The target was a DUF928 domain-containing protein from Limnospira, possibly a single domain of the full protein. Its binding site was mostly helical, bordered by strands and loops, and mixed nonpolar patches with charged side chains. The binder was a 74-residue minibinder. All structures and outcomes described here were computed, and none was tested by experiment.

Target sequence: MTALVPTQNWGYTLSAHPKFWFYLTASKDSSWSAEFELQDPRKNRLVEFSLTVNPGLIAVTLPEDIYLEETETNYYWRLSIICEPSDRTGDLVVRGEVLKRELDQDLQAQIRDKSGRDLALVYAANSIWFDLLTLVMKFREEQPDNPIYREDWQELLGAIDLPKSIIENGEL

Starting binder: MVDIDKTFSEFEKEIKEIEKGSDKESLERALKLRDRFKSFVENNEIPEENRSRMLRIYIKQLVLIFRLKKELKR

Backbone model:
């Protein structure tokens, strides 16, 4: 299982409520129990919850009442796939970090009145990975056969050196 | 008249050169390159056909800078 995050599973967000994206390689007709944990900058647990995941692209959304309140410091996330419920030592675990950046005047000015691919380029230019990935995924979900959005996806994942199979098989 | 394809190729080439290093000087080069690329794309009209490549160049710079910062441990 692979997190869709560059540089050893670390990146920036401007969102208090970012989505976390993963890719699970497994049989198409399987479904798996998983647990997601988020810790605050002091390593205190903010939330842990269970979810069911299927092979392919996985989006993890935080519960509605859980927010990244602090800026310019790291939060810590972990996704555990439970392969054998009676033996948790066999879990497939991926973990990483997310830093919520402060939305200063300069960044706000760049974002103002931007949407679609123009907003995606502002996120890319400012290294706002989580928001960029979520936006590019939204383009693909809305227009799966659009070659421009497919190229954006392929260039994004290729730039962070994800396995070729994920780039080709991560189609929705 | 500005040749977008040539300029993007020059940025891509310099990214590859900086990737060979792992010291503070390499990080400083990468940060300056990012600022130069951002300035270039802000001061020029980028054709629609080049926007996917522009995204790739931004992300390559992101990955490079994060790696260099991690290796310097600060």
């Amino acid at each position: 299982m692979t997190a869709l995050v560059p540089t050893q599973n670390w990146g920036y967000t401007l969102s208090a409520h970012p989505k976390f994206w993963f890719y699970l390689t497994a049989s198409k007709d399987s479904s798996w129990s998983a647990e997601f944990e988020l810790q605050d900058p002091r390593k205190n647990r903010l939330v842990e919850f269970s979810l069911t995941v299927n092979p392919g692209l996985i989006a993890v959304t935080l519960p509605e009442d859980i927010y990244l309140e602090e800026t310019e410091t790291n939060y810590y996330w972990r996704l555990s796939i439970i392969c054998e419920p009676s033996d948790r030592t066999g879990d497939l675990v991926v973990r990483g970090e997310v830093l919520k950046r402060e939305l200063d005047q300069d960044l706000q000015a760049q974002i103002r009145d931007k949407s679609g691919r123009d907003l995606a380029l502002v996120y890319a230019a400012n290294s706002i990975w989580f928001d960029l990935l979520t936006l590019v995924m939204k383009f693909r979900e809305e227009q799966p056969d659009n070659p421009i959005y497919r190229e954006d996806w392929q260039e994004l994942l290729g730039a962070i050196d994800l396995p070729k199979s994920i780039i080709e098989n991560g189609e929705l | 008249m500005v040749d977008i394809d040539k300029t993007f190729s020059e940025f891509e080439k310099e990214i590859k050169e900086i990737e060979k290093g792992s010291d503070k000087e390499s990080l400083e080069r990468a940060l300056k390159l990012r600022d130069r690329f951002k300035s270039f794309v802000e001061n020029n009209e980028i054709p629609e056909e080049n926007r996917s490549r522009m995204l790739r160049i931004y992300i390559k710079q992101l990955v490079l800078i994060f790696r260099l910062k991690k290796e310097l441990k600060r």

In the starting model, the binder's third helix lay across the site. One end met the target's charged Arg117, Asp118 and Asp152, the middle covered Leu121, Ala124 and Trp129, and the other end reached Pro6 through Tyr12. The second helix added polar contacts. Each step mutated the current lead, the best design up to that point, and was compared with it. The starting binder was the first lead.

## Step 1: Lys38 and Lys70

Mutating lysine 38 to asparagine and lysine 70 to threonine made predicted binding much weaker. Lys38, in the second helix, had hydrogen-bonded to the target's Gln110 and Asn126, while Lys70, late in the third, had rested against its Gln8. The variant could not be placed reliably on the target. Asparagine may have been too short to reach the old partners, but neither mutation was tested alone.

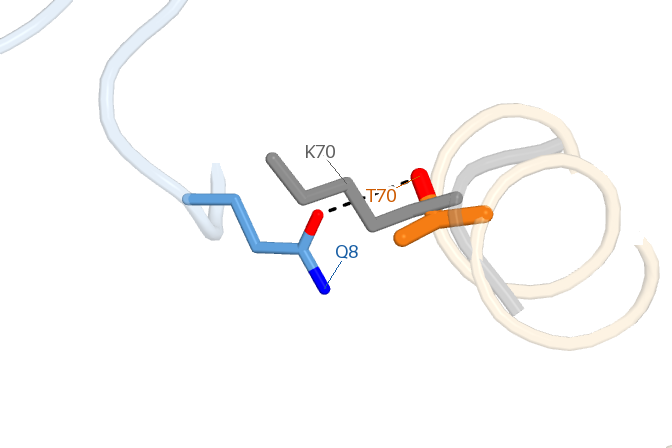
Lysine 70 to threonine near the target's Gln8, with the old side chain in gray, the new one in orange and target residues in blue. Dashes in these pictures mark polar contacts in a single prediction; the text follows the consensus of the predictions, so the two can differ.

## Step 2: Lys38 and Glu48

With lysine 38 changed to arginine and glutamate 48 to proline, predicted binding was far weaker, and the pose was uncertain. Arginine kept the positive charge near the target's Gln110 and Asn126, though with a bulkier tip. Proline removed the acid that had paired with the target's Arg117 and constrained the backbone early in the third helix. Either change could have been responsible.

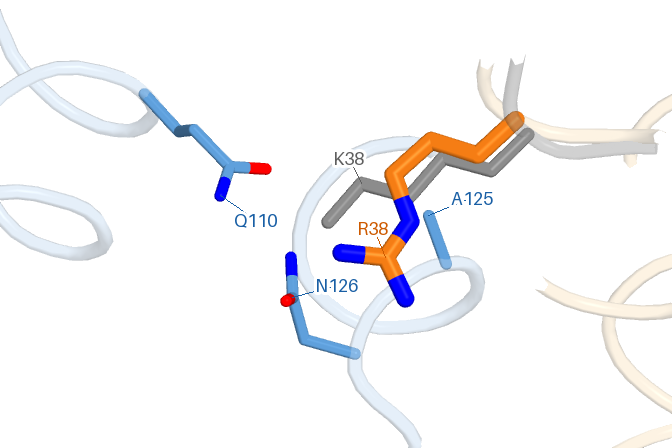
Lysine 38 to arginine, with the target's Gln110, Ala125 and Asn126.

## Step 3: Tyr58

Tyrosine 58 to aspartate greatly weakened predicted binding. The tyrosine, midway along the third helix, had lain against the target's Ala124 and Ala125. No dependable pose emerged for the variant. A plausible reason was that these alanine methyl groups offered nothing to compensate a charged group for losing its surrounding water.

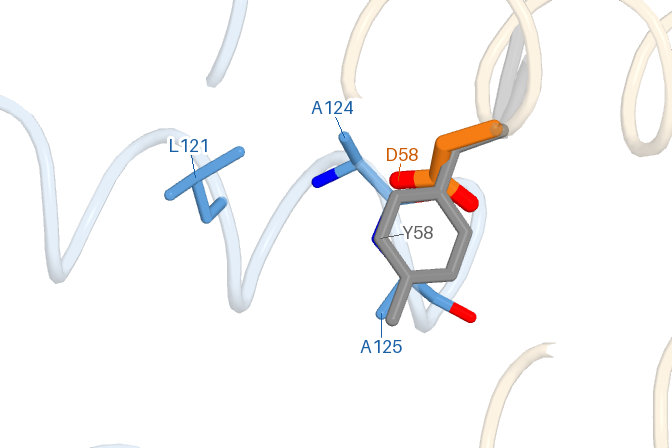
Tyrosine 58 to aspartate, overlaid on the earlier design's pose, with the target's Leu121, Ala124 and Ala125.

## Step 4: Leu55

Predicted binding became much weaker when leucine 55 was mutated to lysine. This third-helix leucine had sat against the target's Leu121, Leu132 and Asp152, and its replacement left the binder's position unresolved. Although lysine might in principle have paired with the aspartate, the neighboring leucines probably made this a poor place for a charge.

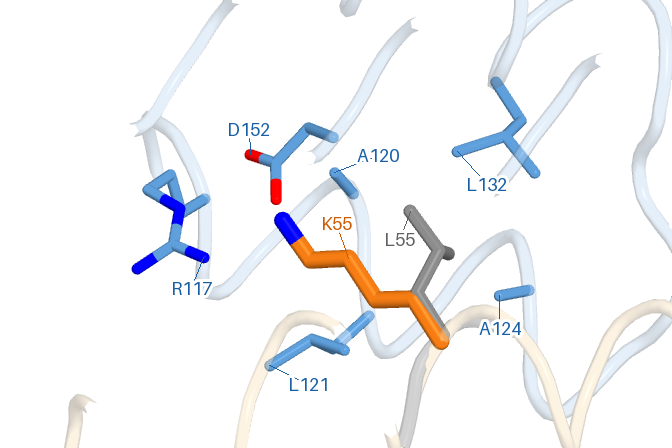
Leucine 55 to lysine, superimposed on the earlier design's pose, with target residues including Leu121, Leu132 and Asp152.

## Step 5: Glu48 and Val63

Glutamate 48 to methionine, together with valine 63 to leucine, gave far weaker predicted binding. Methionine could not reproduce the salt bridge to the target's Arg117, and leucine added bulk where the third helix had met its Pro6 and Ile160. Without a trustworthy pose or separate mutations, lost charge pairing could not be distinguished from crowding.

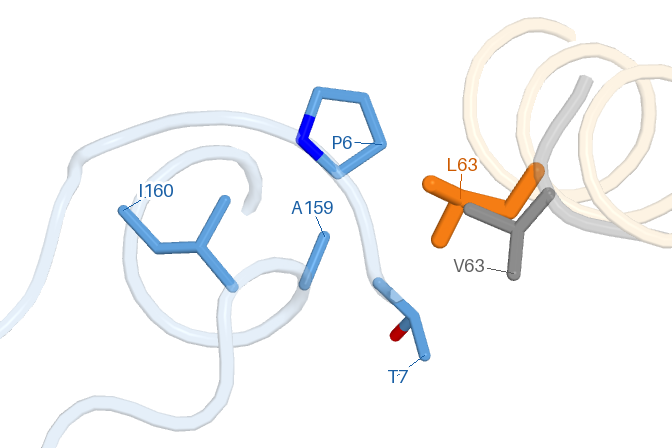
Valine 63 to leucine, with the target's Pro6, Thr7, Ala159 and Ile160.

## Step 6: Val63

Mutating valine 63 to alanine weakened predicted binding. The new contacts could not be read with confidence, but alanine lacked the branches with which valine had reached the target's Pro6 and Ile160. It may have left that nonpolar space underfilled.

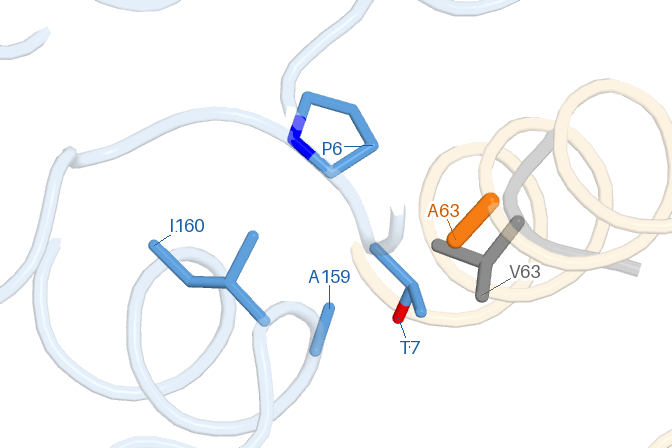
Valine 63 to alanine beside the target's Pro6, Thr7, Ala159 and Ile160.

## Step 7: Tyr58

Tyrosine 58 to alanine left predicted binding essentially unchanged. Alanine still touched the target's Ala124 but no longer its Ala125. Elsewhere, binder Leu55 lost contact with the target's Leu132, and binder Ile59 with its Ala124 and Trp129. The ring therefore seemed dispensable, which pointed to charge rather than size as the problem with aspartate. The starting binder remained the current lead.

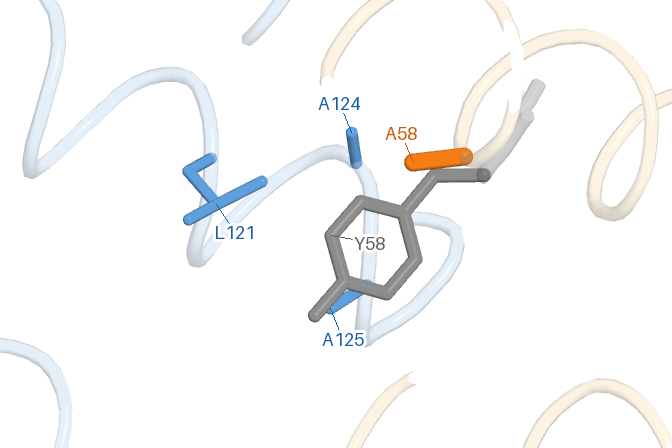
Tyrosine 58 to alanine, with the target's Leu121, Ala124 and Ala125.

## Step 8: Ser52

After serine 52 was changed to proline, predicted binding was much weaker. The serine had hydrogen-bonded to the target's Arg117 and Asp152 and touched its Glu151, whereas the variant had no well-defined placement. Proline lacks both a hydroxyl and a backbone amide hydrogen, so it may have removed those bonds and distorted the third helix at once.

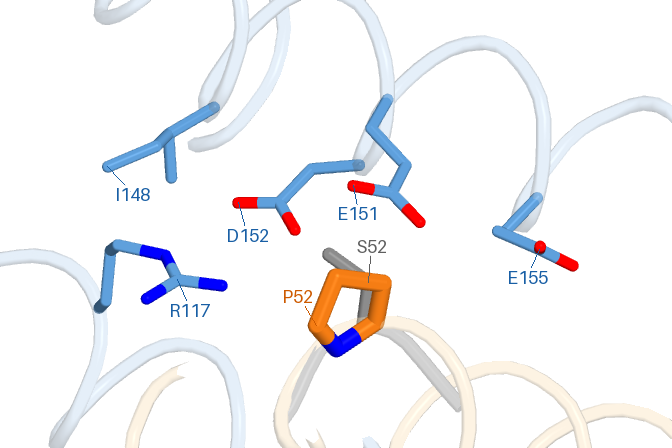
Serine 52 to proline, overlaid on the earlier design's pose, with target residues including Arg117, Glu151 and Asp152.

## Step 9: Met54 and Lys60

The pairing of methionine 54 to lysine with lysine 60 to arginine weakened predicted binding sharply and left the pose in doubt. In the third helix, Met54 had covered the target's Leu121, while Lys60 had touched its Ala159 and formed a salt bridge with its Asp161. Putting a charge against leucine looked the harsher change, since arginine could still pair with an acid, but the effects were not separated.

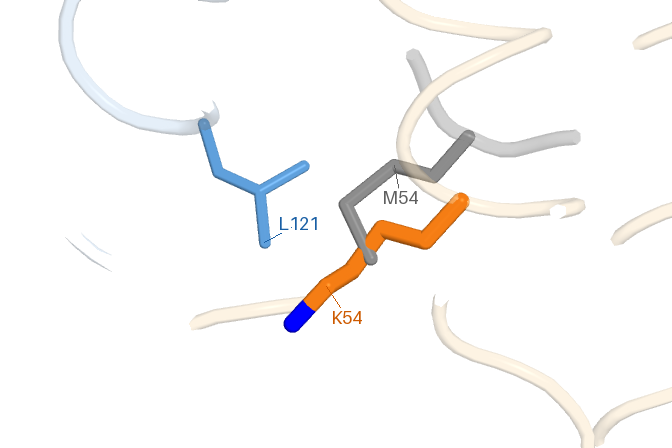
Methionine 54 to lysine next to the target's Leu121.

## Step 10: Ser52 and Ile59

Serine 52 to proline and isoleucine 59 to alanine together produced much weaker predicted binding, with no reliable model of the complex. Besides losing the serine's hydrogen bonds, the third helix lost most of the side chain that had nestled among the target's Ala124, Trp129, Leu132 and Ala159. Proline alone had already been very damaging, so this step said little about the alanine.

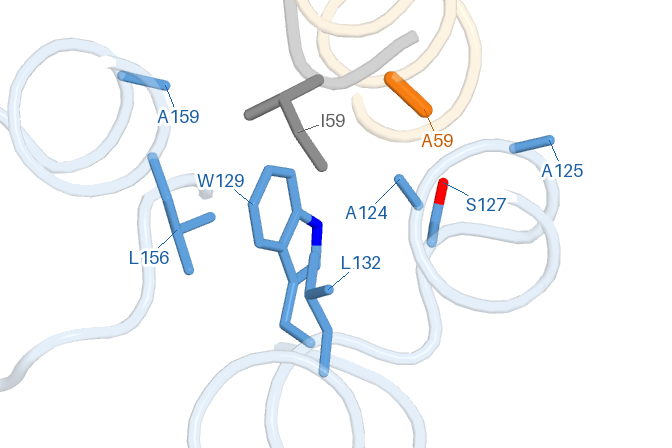
Isoleucine 59 to alanine, with target residues including Ala124, Trp129, Leu132 and Ala159.

## Step 11: Lys70

Mutating lysine 70 to glycine made predicted binding much stronger. Lysine had leaned on the target's Gln8, which glycine only grazed, and binder Ile59 lost its contacts with the target's Ala124 and Trp129. These losses did not explain the gain. Removing a long, charged side chain may have let the helix settle more comfortably. This variant became the current lead.

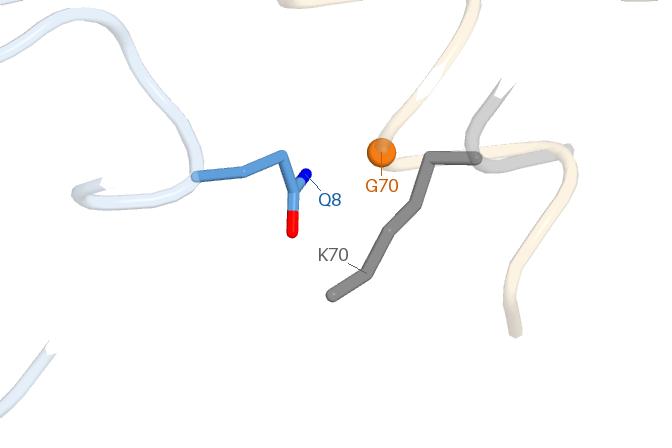
Lysine 70 to glycine near the target's Gln8.

## Step 12: Leu55

Predicted binding was far weaker with leucine 55 mutated to isoleucine. In the current lead, leucine had touched the target's Leu121 and Asp152, and isoleucine kept only Leu121. The two side chains are the same size and both nonpolar, but isoleucine branches closer to the backbone. Taken with the lysine result, this suggested that the position depended on shape as well as hydrophobicity.

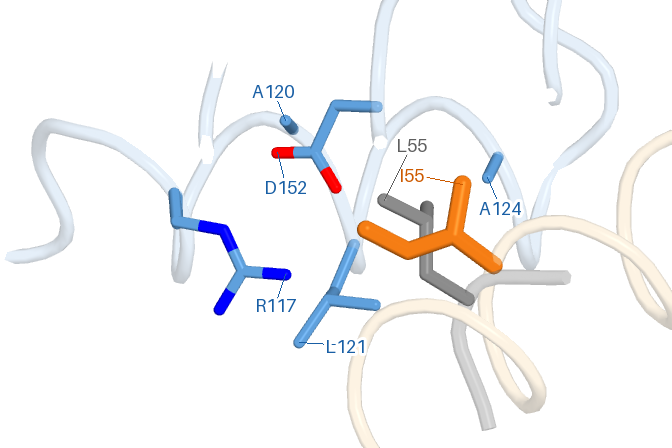
Leucine 55 to isoleucine, with target residues including Ala120, Leu121 and Asp152.

## Step 13: Tyr58

Tyrosine 58 to threonine led to much weaker predicted binding. The contacts with the target's Ala124 and Ala125 gave way to an uncertain pose. Since alanine had been tolerated, losing the ring was an unlikely explanation. Like aspartate, threonine probably brought a polar group too close to the nonpolar patch, and its branching also suits helices less well.

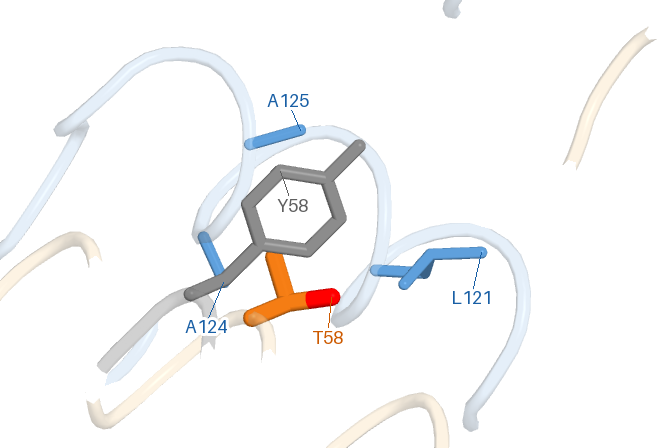
Tyrosine 58 to threonine, with the target's Leu121, Ala124 and Ala125.

## Step 14: Met54 and Ile59

Changing methionine 54 to phenylalanine and isoleucine 59 to alanine weakened predicted binding by a wide margin. A rigid ring replaced the flexible chain over the target's Leu121, and a methyl group replaced the isoleucine that had met its Leu132, Leu156 and Ala159. Crowding at one position or a cavity at the other was conceivable, but the binder could not be positioned well enough to tell.

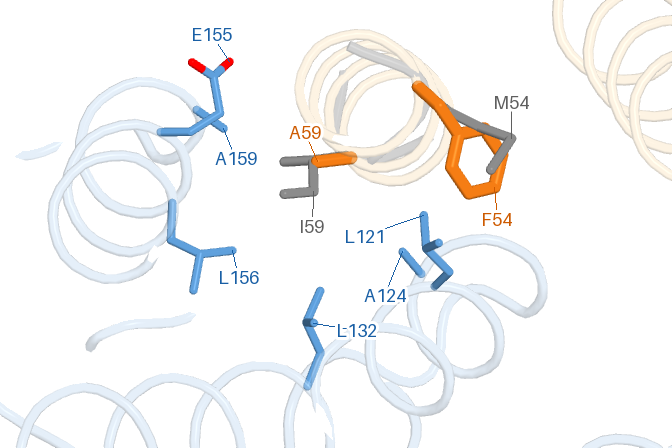
Isoleucine 59 to alanine and methionine 54 to phenylalanine, overlaid on the earlier design's pose, with target residues including Leu121, Leu132, Leu156 and Ala159.

## Step 15: Ile59

Isoleucine 59 to methionine, on its own, gave far weaker predicted binding and no convincing pose. Methionine was still nonpolar, but longer, unbranched and more flexible. The space bounded by the target's Leu132, Leu156 and Ala159 appeared to prefer isoleucine's compact bulk, a reading also consistent with both variants that carried alanine here.

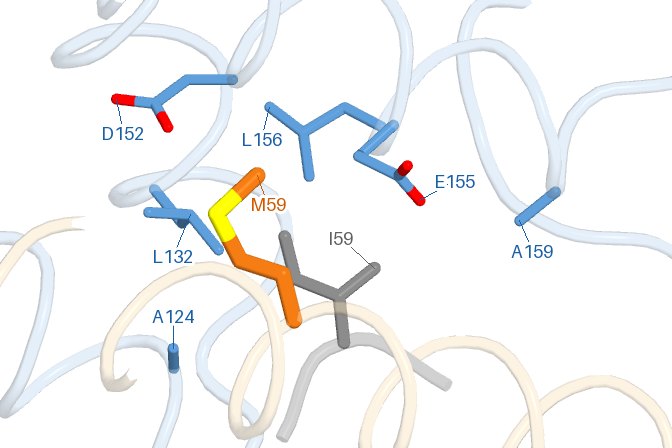
Isoleucine 59 to methionine, with target residues including Leu132, Leu156 and Ala159.

## Step 16: Arg74

When arginine 74 was mutated to tyrosine, predicted binding became much weaker. The arginine, in the loop at the binder's C-terminus, had only brushed the target's Gln8, and tyrosine made no consistent contact with the target. So small a difference in contacts did not account for the result, although the lost positive charge may have mattered.

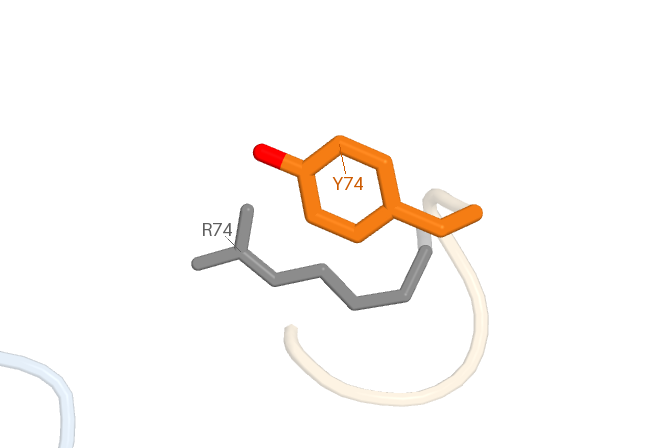
Arginine 74 to tyrosine, with the old binder overlaid on the new pose and no target residue near enough to draw.

## Step 17: Arg34

Arginine 34 to glutamine strengthened predicted binding. From the second helix, both side chains hydrogen-bonded to the target's Ser127, while in the variant binder Arg56 gained a salt bridge with the target's Glu151. A shorter, neutral side chain may have held the same bond while allowing a better fit elsewhere. The new current lead carried both Gln34 and Gly70.

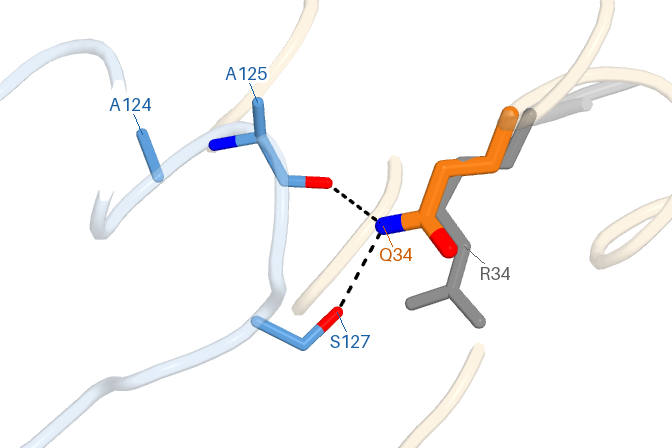
Arginine 34 to glutamine, with the target's Ala124, Ala125 and Ser127.

## Step 18: Tyr58 and Phe66

With tyrosine 58 mutated to alanine and phenylalanine 66 to leucine, predicted binding was stronger. Ala58 kept contact with the target's Ala124 and gave up Ala125. Farther along the third helix, Leu66 retained the target's Pro6, Trp10, Gly11 and Tyr12 but not Ser127. Binder Gln34 now touched the target's Ala125 and binder Leu55 its Ala120, while binder Lys38 lost its hydrogen bond to Gln110.

Smaller side chains may have allowed a closer approach. Alanine 58 had been neutral in the starting binder, but leucine 66 was never tested alone, so the gain could be assigned only to the pair. Both mutations were kept.

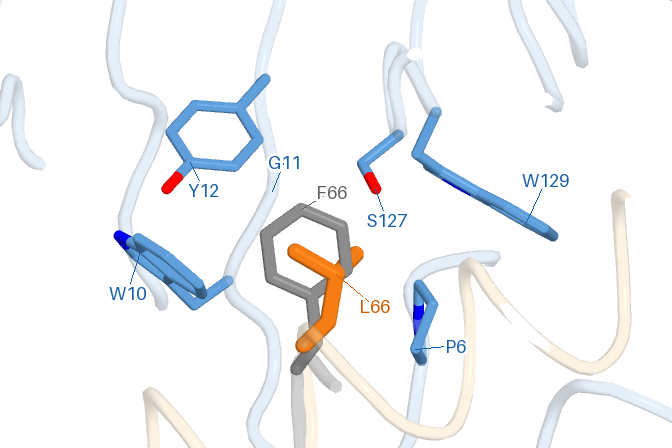
Phenylalanine 66 to leucine, with the target's Pro6, Trp10, Gly11, Tyr12, Ser127 and Trp129.

## The resulting design

The best design combined arginine 34 to glutamine, tyrosine 58 to alanine, phenylalanine 66 to leucine and lysine 70 to glycine. Its predicted binding was much stronger than the starting binder's, and its interface was modelled with confidence.

Final binder: MVDIDKTFSEFEKEIKEIEKGSDKESLERALKLQDRFKSFVENNEIPEENRSRMLRIAIKQLVLILRLKGELKR

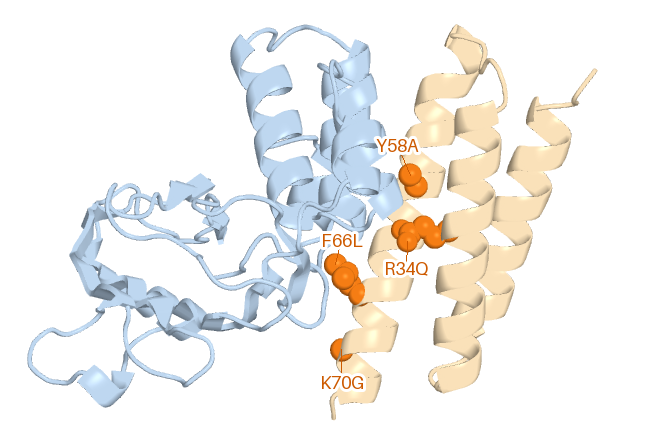
The whole final complex, with the target in pale blue, the binder in pale orange and side chains that differ from the start as orange spheres.

## What the predictions favored

The predictions favored a well-fitted nonpolar face on the binder's third helix. The clearest preferences were for leucine at 55, against the target's Ala120 and Leu121, isoleucine at 59, against its Glu155 and Leu156, and valine at 63, against its Ala159. Binder Met54 over target Leu121, and binder Leu62 against target Ala124, Ser127 and Trp129, extended that face, though neither was tested alone. Aromatic rings were not required: alanine served at 58, and leucine at 66 covered the target's Pro6 and Trp10 through Tyr12.

Polar contacts framed this face. Binder Gln34 hydrogen-bonded to the target's Ser127 and Ala125 backbone, Lys38 to its Asn126, Ser52 to its Arg117 and Lys69 to its Tyr12. Binder Arg51, Lys60 and Lys73 formed salt bridges with the target's Asp118, Glu155 and Glu97, respectively. Glycine was preferred to lysine at 70, and arginine to tyrosine at 74, for reasons the contacts left unclear.

The predictions disfavored proline at 52, a charge at 55, short polar side chains at 58 and a smaller side chain at 63. Even conservative nonpolar swaps at 55 and 59 were costly. Overall, they favored keeping those closely fitted side chains and the surrounding polar contacts, while trimming bulk at 34, 58, 66 and 70.